# Tuning a minibinder against a bacterial isochorismatase family protein

The surface covered by the binder on this bacterial isochorismatase family protein was built mostly from helices and loops, with aromatic side chains lying among polar and charged ones. The 94-residue minibinder initially met it with helices 4 and 5. All structures and binding outcomes here were computed, not measured at the bench.

Target sequence: MSNRLLDREHSFLLIIDIQEKFLPVLDDIEHVIQNAGILIQAALQLDIPIVVSEQFPRGLGSTVETLRNLLPQHVKTFEKTSFSCLGDLRLTNYIKSLKRQQAIIAGIETHICVNQTTHHLLECGFEPHIIADAVTSRTQQNHDAGLRKMESSRAIISSTEIALFELLRGSSHPMFKDIQKLVK

Starting binder, the first baseline: GEEELRELVEEEGEDVIRATLSSMEFKMNMLGDKAHLEIDVKEFVKNPGNRLYLLRFAVDRYAEILQARGYSDEEISFILDVFYDFFEAWVASQ

Co-folded model of the target and the binder:
């Protein structure tokens, strides 16, 4: 990529570990679910691949119902035991098979699974875009530290609205009105 | 077989949990306050968030150990299911 704007032909959406058992534990999780839902709906309308991860769902629960209801059956959900998505071979191979260098990242927690996945993606030559209003941690301090660490490592810190406008490029895009409604 | 894998968890499950607790002691900023796990494991596990994080970190640790020992993905999945049951019983016993 010669610039760092998201391109619908080179991007995929990665939803990391937004699981039911975190609902009573994470203060900002409802905001994250809302923004991840916006990103899912935009990705579906723009034909951007979506990849979902769950850490040990037997113990941590499935992807939250709100997001599950937005995901069509063909979207693959991968179970892992590792923090990093790239710590799981099947998930790593699937991500690489997409042939898409730009990772749009939402999920939990900013400083654990998101942070470690981002660093592994960078090592593999991907361009991670961390959607700051679609990631969270149990504490604000860890959320902020995670974002700063990923930015220091040259990941791109973005937002839901930044990502959508980059993918649309302009108001004349046929999907602009439909996507704009998601953020209003 | 399955009986052998259940025995494995009975033999080492608590060691996995306690090693995980020790590691969490150095990550006290995740808990918001400085907690010394050696002082009060019973109080630590009463908090649902602490239990969730202990399980989450223990599963990551145990899976890595089992992978390094050469267990198959299917065996690891079974062992971790047994470990989850062990973990819940261990928490209840505190």
């Amino acid at each position: 990529m010669s610039n760092r704007l998201l391109d619908r032909e080179h991007s995929f959406l990665l939803i990391i570990d937004i699981q039911e058992k975190f609902l009573p534990v994470l203060d900002d999780i409802e905001h994250v679910i809302q923004n991840a839902g916006i990103l899912i709906q935009a990705a579906l309308q723009l034909d951007i691949p979506i990849v979902v991860s769950e850490q040990f769902p037997r113990g941590l629960g499935s992807t939250v119902e709100t997001l599950r209801n937005l995901l069509p059956q063909h979207v693959k959900t991968f179970e892992k035991t590792s923090f990093s998505c790239l710590g799981d071979l099947r998930l790593t191979n699937y991500i690489k098979s997409l042939k898409r260098q730009q990772a749009i990242i939402a999920g939990i927690e900013t400083h654990i699974c998101v942070n470690q996945t981002t660093h592994h993606l960078l090592e593999c030559g991907f361009e991670p875009h961390i959607i700051a209003d679609a990631v969270t941690s149990r504490t604000q301090q860890n959320h902020d530290a995670g974002l700063r660490k990923m930015e220091s490592s040259r990941a791109i810190i973005s937002s839901t609205e930044i990502a959508l406008f980059e993918l649309l490029r302009g108001s004349s895009h046929p999907m602009f009105k439909d996507i704009q409604k998601l953020v209003k | 077989g399955e009986e052998e894998l259940r025995e494995l968890v009975e033999e080492e499950g608590e060691d996995v949990i306690r090693a995980t607790l020790s590691s969490m002691e150095f990550k006290m900023n995740m808990l918001g306050d400085k907690a010394h796990l050696e002082i009060d494991v019973k109080e630590f596990v009463k908090n649902p968030g602490n239990r969730l994080y202990l399980l989450r970190f223990a599963v990551d640790r145990y899976a890595e150990i089992l992978q390094a020992r050469g267990y198959s993905d299917e065996e690891i999945s079974f062992i971790l299911d047994v470990f989850y049951d062990f973990f819940e019983a261990w928490v209840a016993s505190q």

## Trial 1: F57W

With F57W in place, predicted binding stayed level. On binder helix 4, F57 had rested against target F83 and I112, whereas tryptophan kept only F83. The larger ring brought no apparent benefit and was not kept.

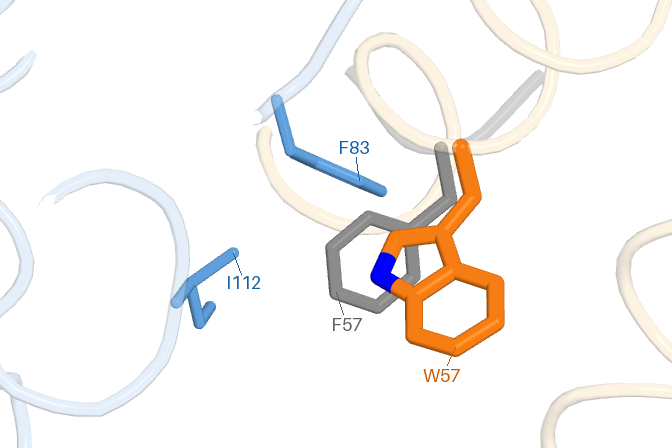
F57W beside target F83 and I112, with the old side chain in gray, the new one in orange and target residues in blue. Each close-up shows one of several predicted models, with close polar atoms joined by dashes; the text follows the consensus of the predictions, so the two can differ.

## Trial 2: Q67F

For Q67F, the computed verdict on binding was neutral. Neither glutamine nor phenylalanine made lasting contact from this helix 4 position, so the added hydrophobic surface presumably had no partner. The baseline stood.

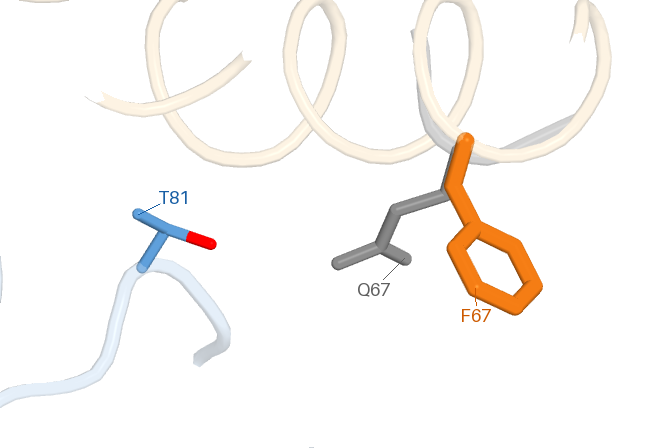
Q67F shown with target T81.

## Trial 3: A63Y + D85W

Per the model, A63Y + D85W probably impaired recognition of the target severely. On helix 4, tyrosine kept alanine's contact with target T81 and added S82. On helix 5, tryptophan gave up aspartate's salt bridge to target R58, and binder D81 lost its backbone hydrogen bond to that arginine. Either bulky replacement could have been responsible, and both were dropped.

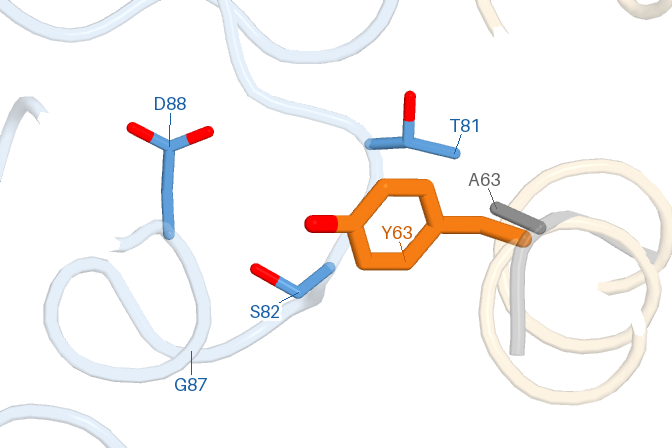
A63Y with target T81, S82, G87 and D88.

## Trial 4: F57I + L80E

F57I + L80E, within the binding region, strongly disfavored predicted binding. Binder F57 had touched target F83 and I112, while L80 on helix 5 had lain against target F56 and T81. The variant could not be placed reliably and was discarded. Losing a ring or putting a charge against an aromatic surface might each have hurt.

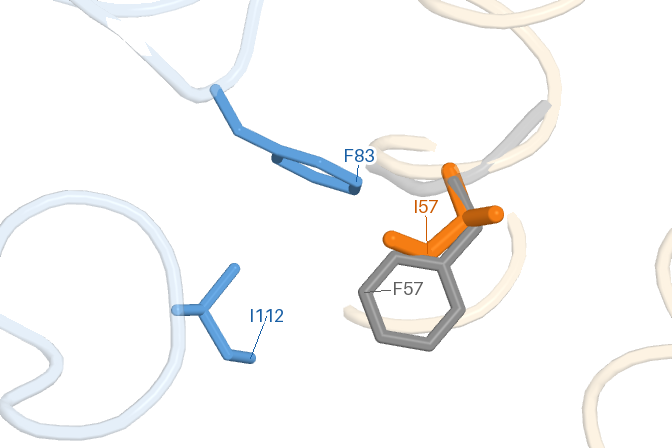
F57I laid onto the baseline pose, with target F83 and I112.

## Trial 5: D60S

When D60S was applied, binding was expected to strengthen. On helix 4, aspartate had touched target F83 and hydrogen-bonded to its backbone. Serine kept only the packing, and binder R56 lost its own contact with F83, so the contacts alone did not explain the gain. Perhaps a partly buried negative charge had cost more than its hydrogen bond repaid. D60S joined the baseline.

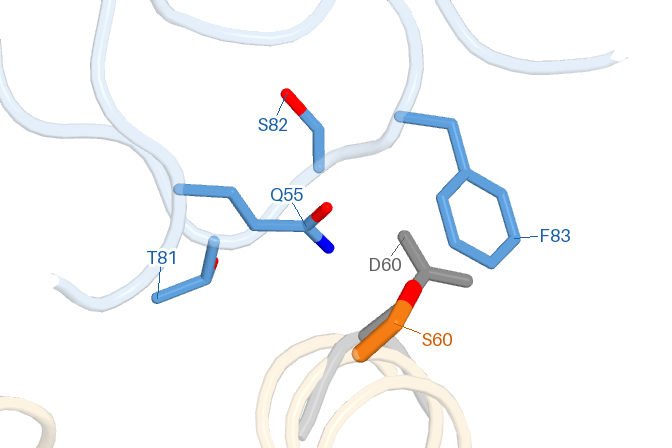
D60S among target Q55, T81, S82 and F83.

## Trial 6: D85E

With D85E in place, modelled binding held steady. The longer acid on helix 5 no longer formed the salt bridge to target R58, suggesting that this particular pairing was dispensable. The baseline retained D85.

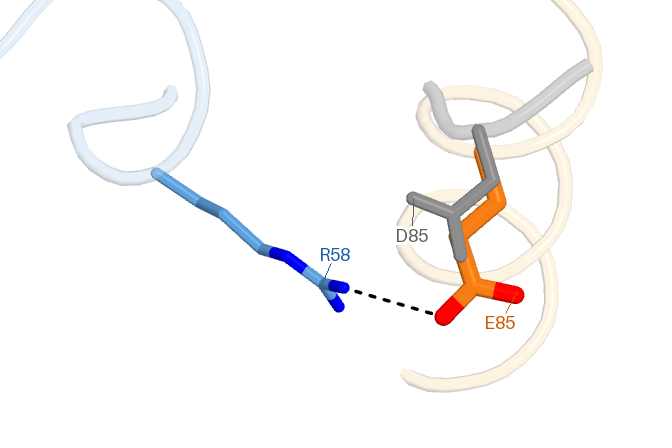
D85E shown with target R58.

## Trial 7: G49E + L80V

The predicted verdict on G49E + L80V was strongly unfavorable. On helix 4, glycine had only grazed target V25 and R138, while glutamate leaned on both and formed a salt bridge with R138. The shorter valine at binder position 80 still reached target F56 and T81. These contacts left the drop unexplained, and the pair was rejected.

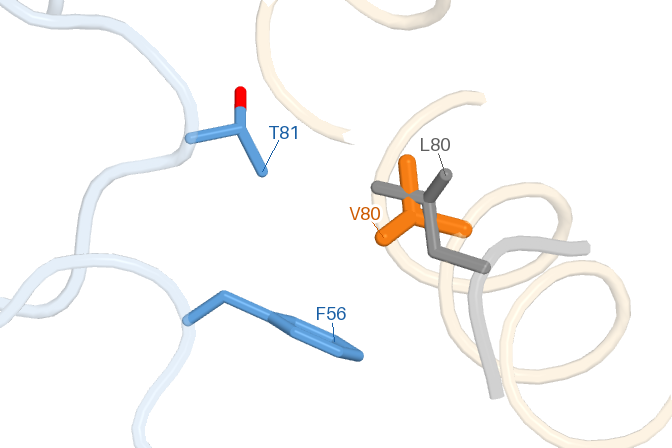
L80V beside target F56 and T81.

## Trial 8: V59W

According to the model, V59W probably did major harm to recognition. Like valine, tryptophan met target F56 and T81 from helix 4, but binder L55 lost target G59 and binder L80 lost target F56. The large ring seemed to prop its neighbors away from the surface, so V59 stayed.

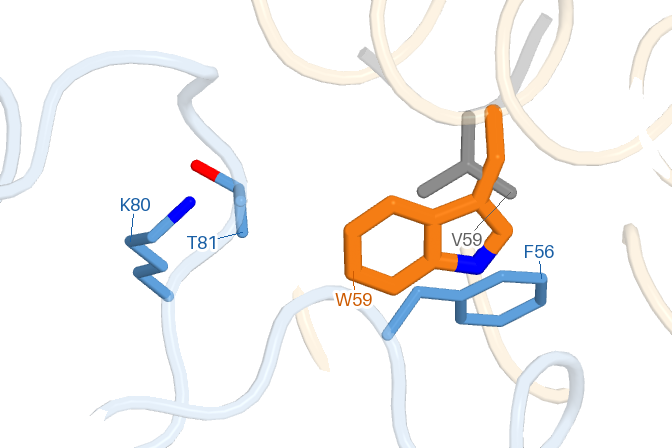
V59W with target F56, K80 and T81.

## Trial 9: Y84R

Y84R, on binder helix 5, heavily disfavored binding in the prediction. Tyrosine had covered target F56, R58 and G59, and with arginine no dependable bound arrangement emerged. Lost aromatic packing and repulsion from target R58 were both plausible causes. The baseline kept Y84.

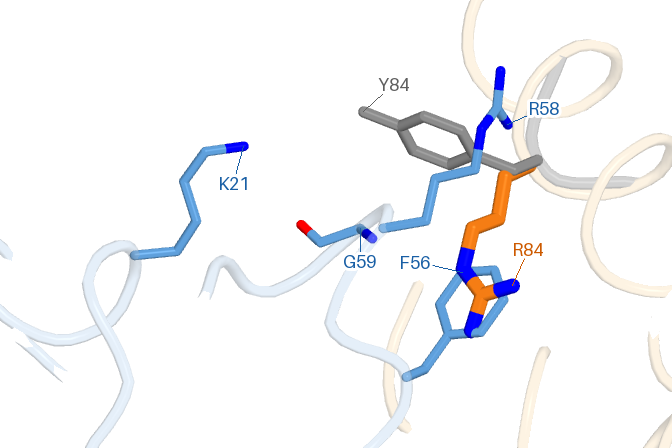
Y84R laid onto the baseline pose, with target K21, F56, R58 and G59.

## Trial 10: S60N

When S60N was applied, binding was expected to persist about unchanged. Asparagine preserved serine's contact with target F83 and added a hydrogen bond to the backbone of target T81. Since it resembles aspartate in size yet fared like serine, charge looked a likelier problem than bulk for the original D60. Serine remained in the baseline.

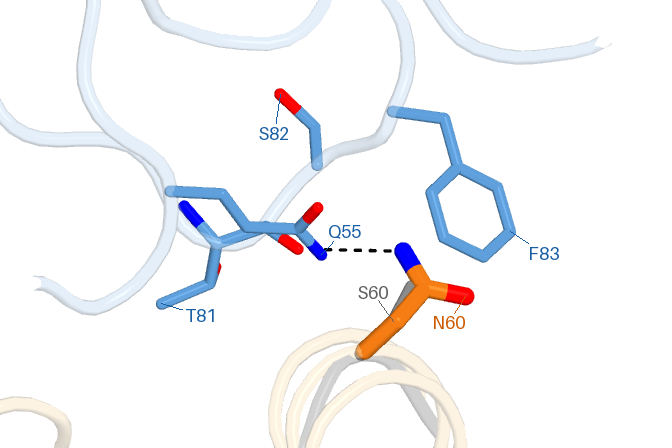
S60N among target Q55, T81, S82 and F83.

## Trial 11: Y53F + Y84P

With Y53F + Y84P in place, predicted binding fell sharply, and the binder's placement became uncertain. On helix 4, Y53 had nestled against target F22, E109 and R138, and phenylalanine lacked the hydroxyl for its hydrogen bond to E109. Proline removed the ring covering target F56, R58 and G59 and may have distorted helix 5. The two effects could not be separated, and neither change was kept.

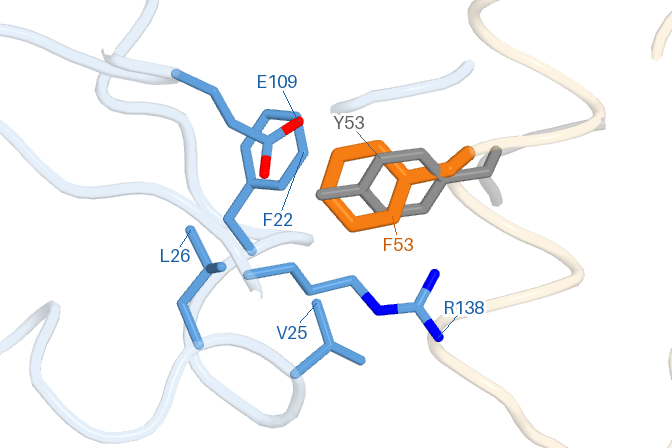
Y53F with target F22, V25, L26, E109 and R138.

## Trial 12: L80I + D81E

For L80I + D81E, both on helix 5, the computed verdict was very unfavorable. Isoleucine retained leucine's contacts with target F56 and T81. Glutamate formed a salt bridge to target R58, whereas the baseline's D81 had merely brushed F56 and R58. Nothing in those contacts accounted for the loss, and the pair was set aside.

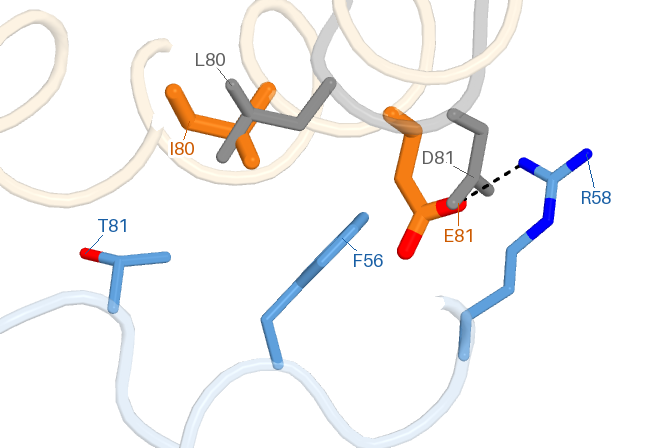
L80I + D81E beside target F56, R58 and T81.

## Trial 13: G49M

Per the model, G49M probably left recognition intact. Methionine settled against target V25 and R138, which glycine had scarcely reached. There appeared to be room for a side chain here but little reward for filling it, so G49 stayed.

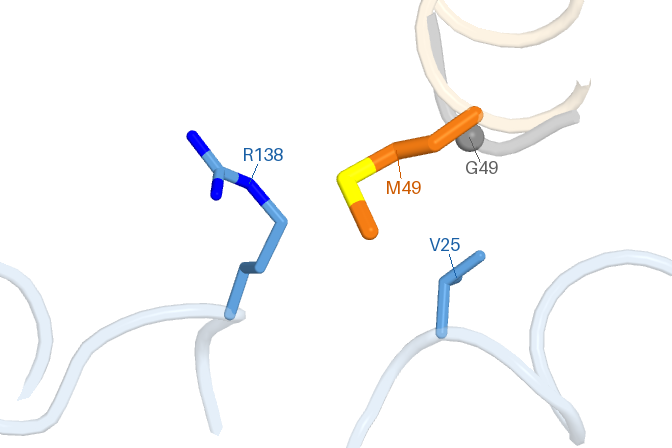
G49M beside target V25 and R138.

## Trial 14: L52K + L55M

L52K + L55M, within binder helix 4, strongly disfavored modelled binding. L52 had sat among target K21, F22 and L60, and L55 against target G59. The variant yielded no trustworthy complex and was dropped. Lysine in a largely hydrophobic spot beside target K21 was a reasonable suspect, though it was never tested alone.

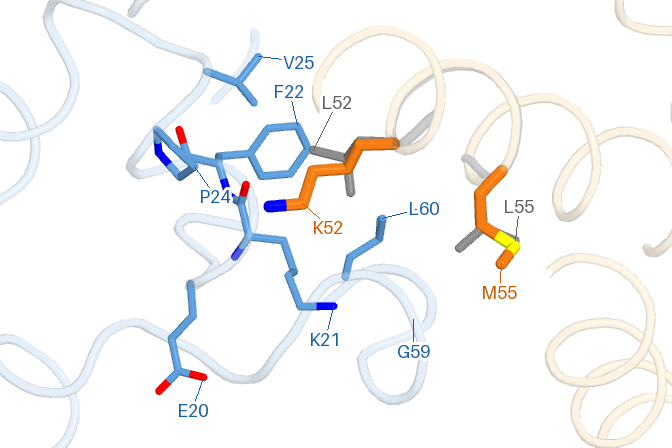
L52K + L55M laid onto the baseline pose, with target residues including K21, F22, G59 and L60.

## Trial 15: M28R + R56M

When M28R + R56M was applied, binding was expected to strengthen greatly. Binder position 28, on helix 2, had no consistent target partner before or after. On helix 4, R56 had touched target F22 and L60, hydrogen-bonded to Q55 and formed a salt bridge with E109. Methionine instead fitted against target Q55, L60 and F83.

Elsewhere, binder N29 gained a hydrogen bond to target H111 and a backbone hydrogen bond to target R138. Binder S60 gained one to the backbone of target T81, while binder L80 lost contact with T81. Methionine may have suited this partly hydrophobic site better than a charge did, letting helix 2 engage, but neither change was isolated. Both entered the baseline.

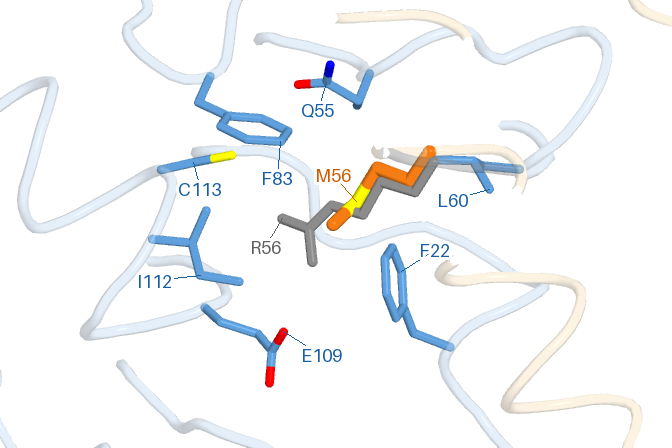
R56M among target residues including F22, Q55, L60, F83 and E109.

## Trial 16: N29K + A63S

With N29K + A63S in place, predicted binding fell. On helix 2, lysine traded the hydrogen bond to target H111 for a salt bridge with E109 and contact with I112. It kept the backbone hydrogen bond to target R138 but brought a positive charge close to that arginine. Serine replaced alanine's packing against target T81 with a hydrogen bond. Binder Y53 also lost target R138, and binder M56 lost target Q55. Repulsion and loosened packing may have outweighed the new bonds, and the pair was not kept.

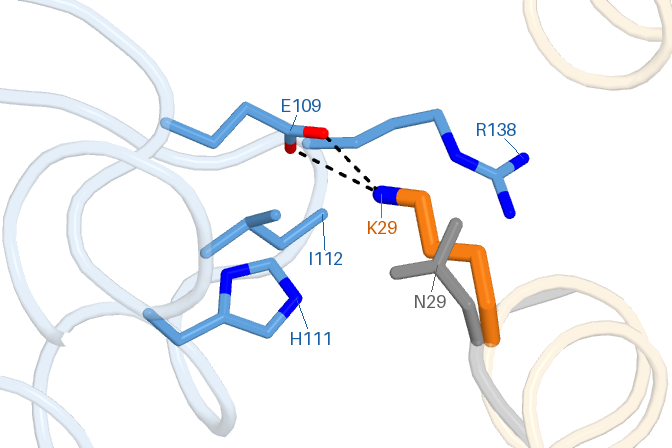
N29K with target E109, H111, I112 and R138.

## The best design: M28R + R56M + D60S

The best design carried these three changes and was predicted to bind far better than the start, with a confidently modelled interface.

Final sequence: GEEELRELVEEEGEDVIRATLSSMEFKRNMLGDKAHLEIDVKEFVKNPGNRLYLLMFAVSRYAEILQARGYSDEEISFILDVFYDFFEAWVASQ

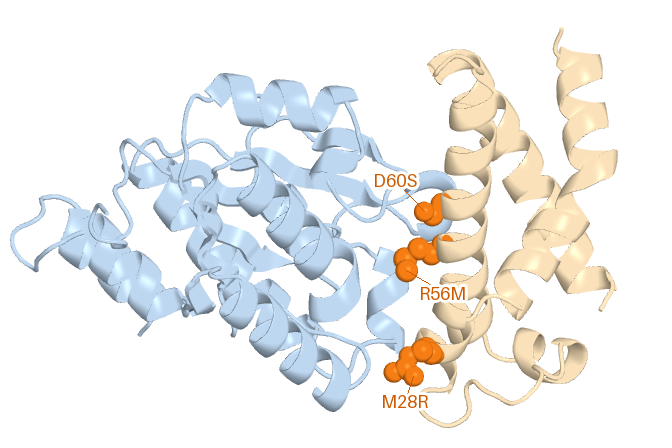
The final complex, with the target in pale blue, the binder in pale orange and the M28R, R56M and D60S side chains as orange spheres.

## What this target wanted from a binder

The predictions favored a largely hydrophobic face on binder helix 4. L52 and Y53 covered target F22, with the tyrosine also bonding to target E109. M56, which arrived together with R28, joined F57 against target F83, and tryptophan was tolerated at 57. Binder L55 and V59 met target F56, and A63 met target T81. Binder position 60 did best with a neutral polar residue, serine or asparagine.

On helix 5, the favored design held L80 and aromatic Y84 against target F56, while polar S77 and acidic D81 engaged target R58. On helix 2, neutral N29 hydrogen-bonded to target H111 and R138.

The predictions argued against tryptophan at binder position 59, aspartate at 60 and arginine at 84. Every variant altering binder position 29, 52, 53, 55, 63, 80 or 81 also lost ground, though always with two changes at once. Extra salt bridges were a poor guide, since several disfavored variants gained one and the largest predicted improvement gave one up.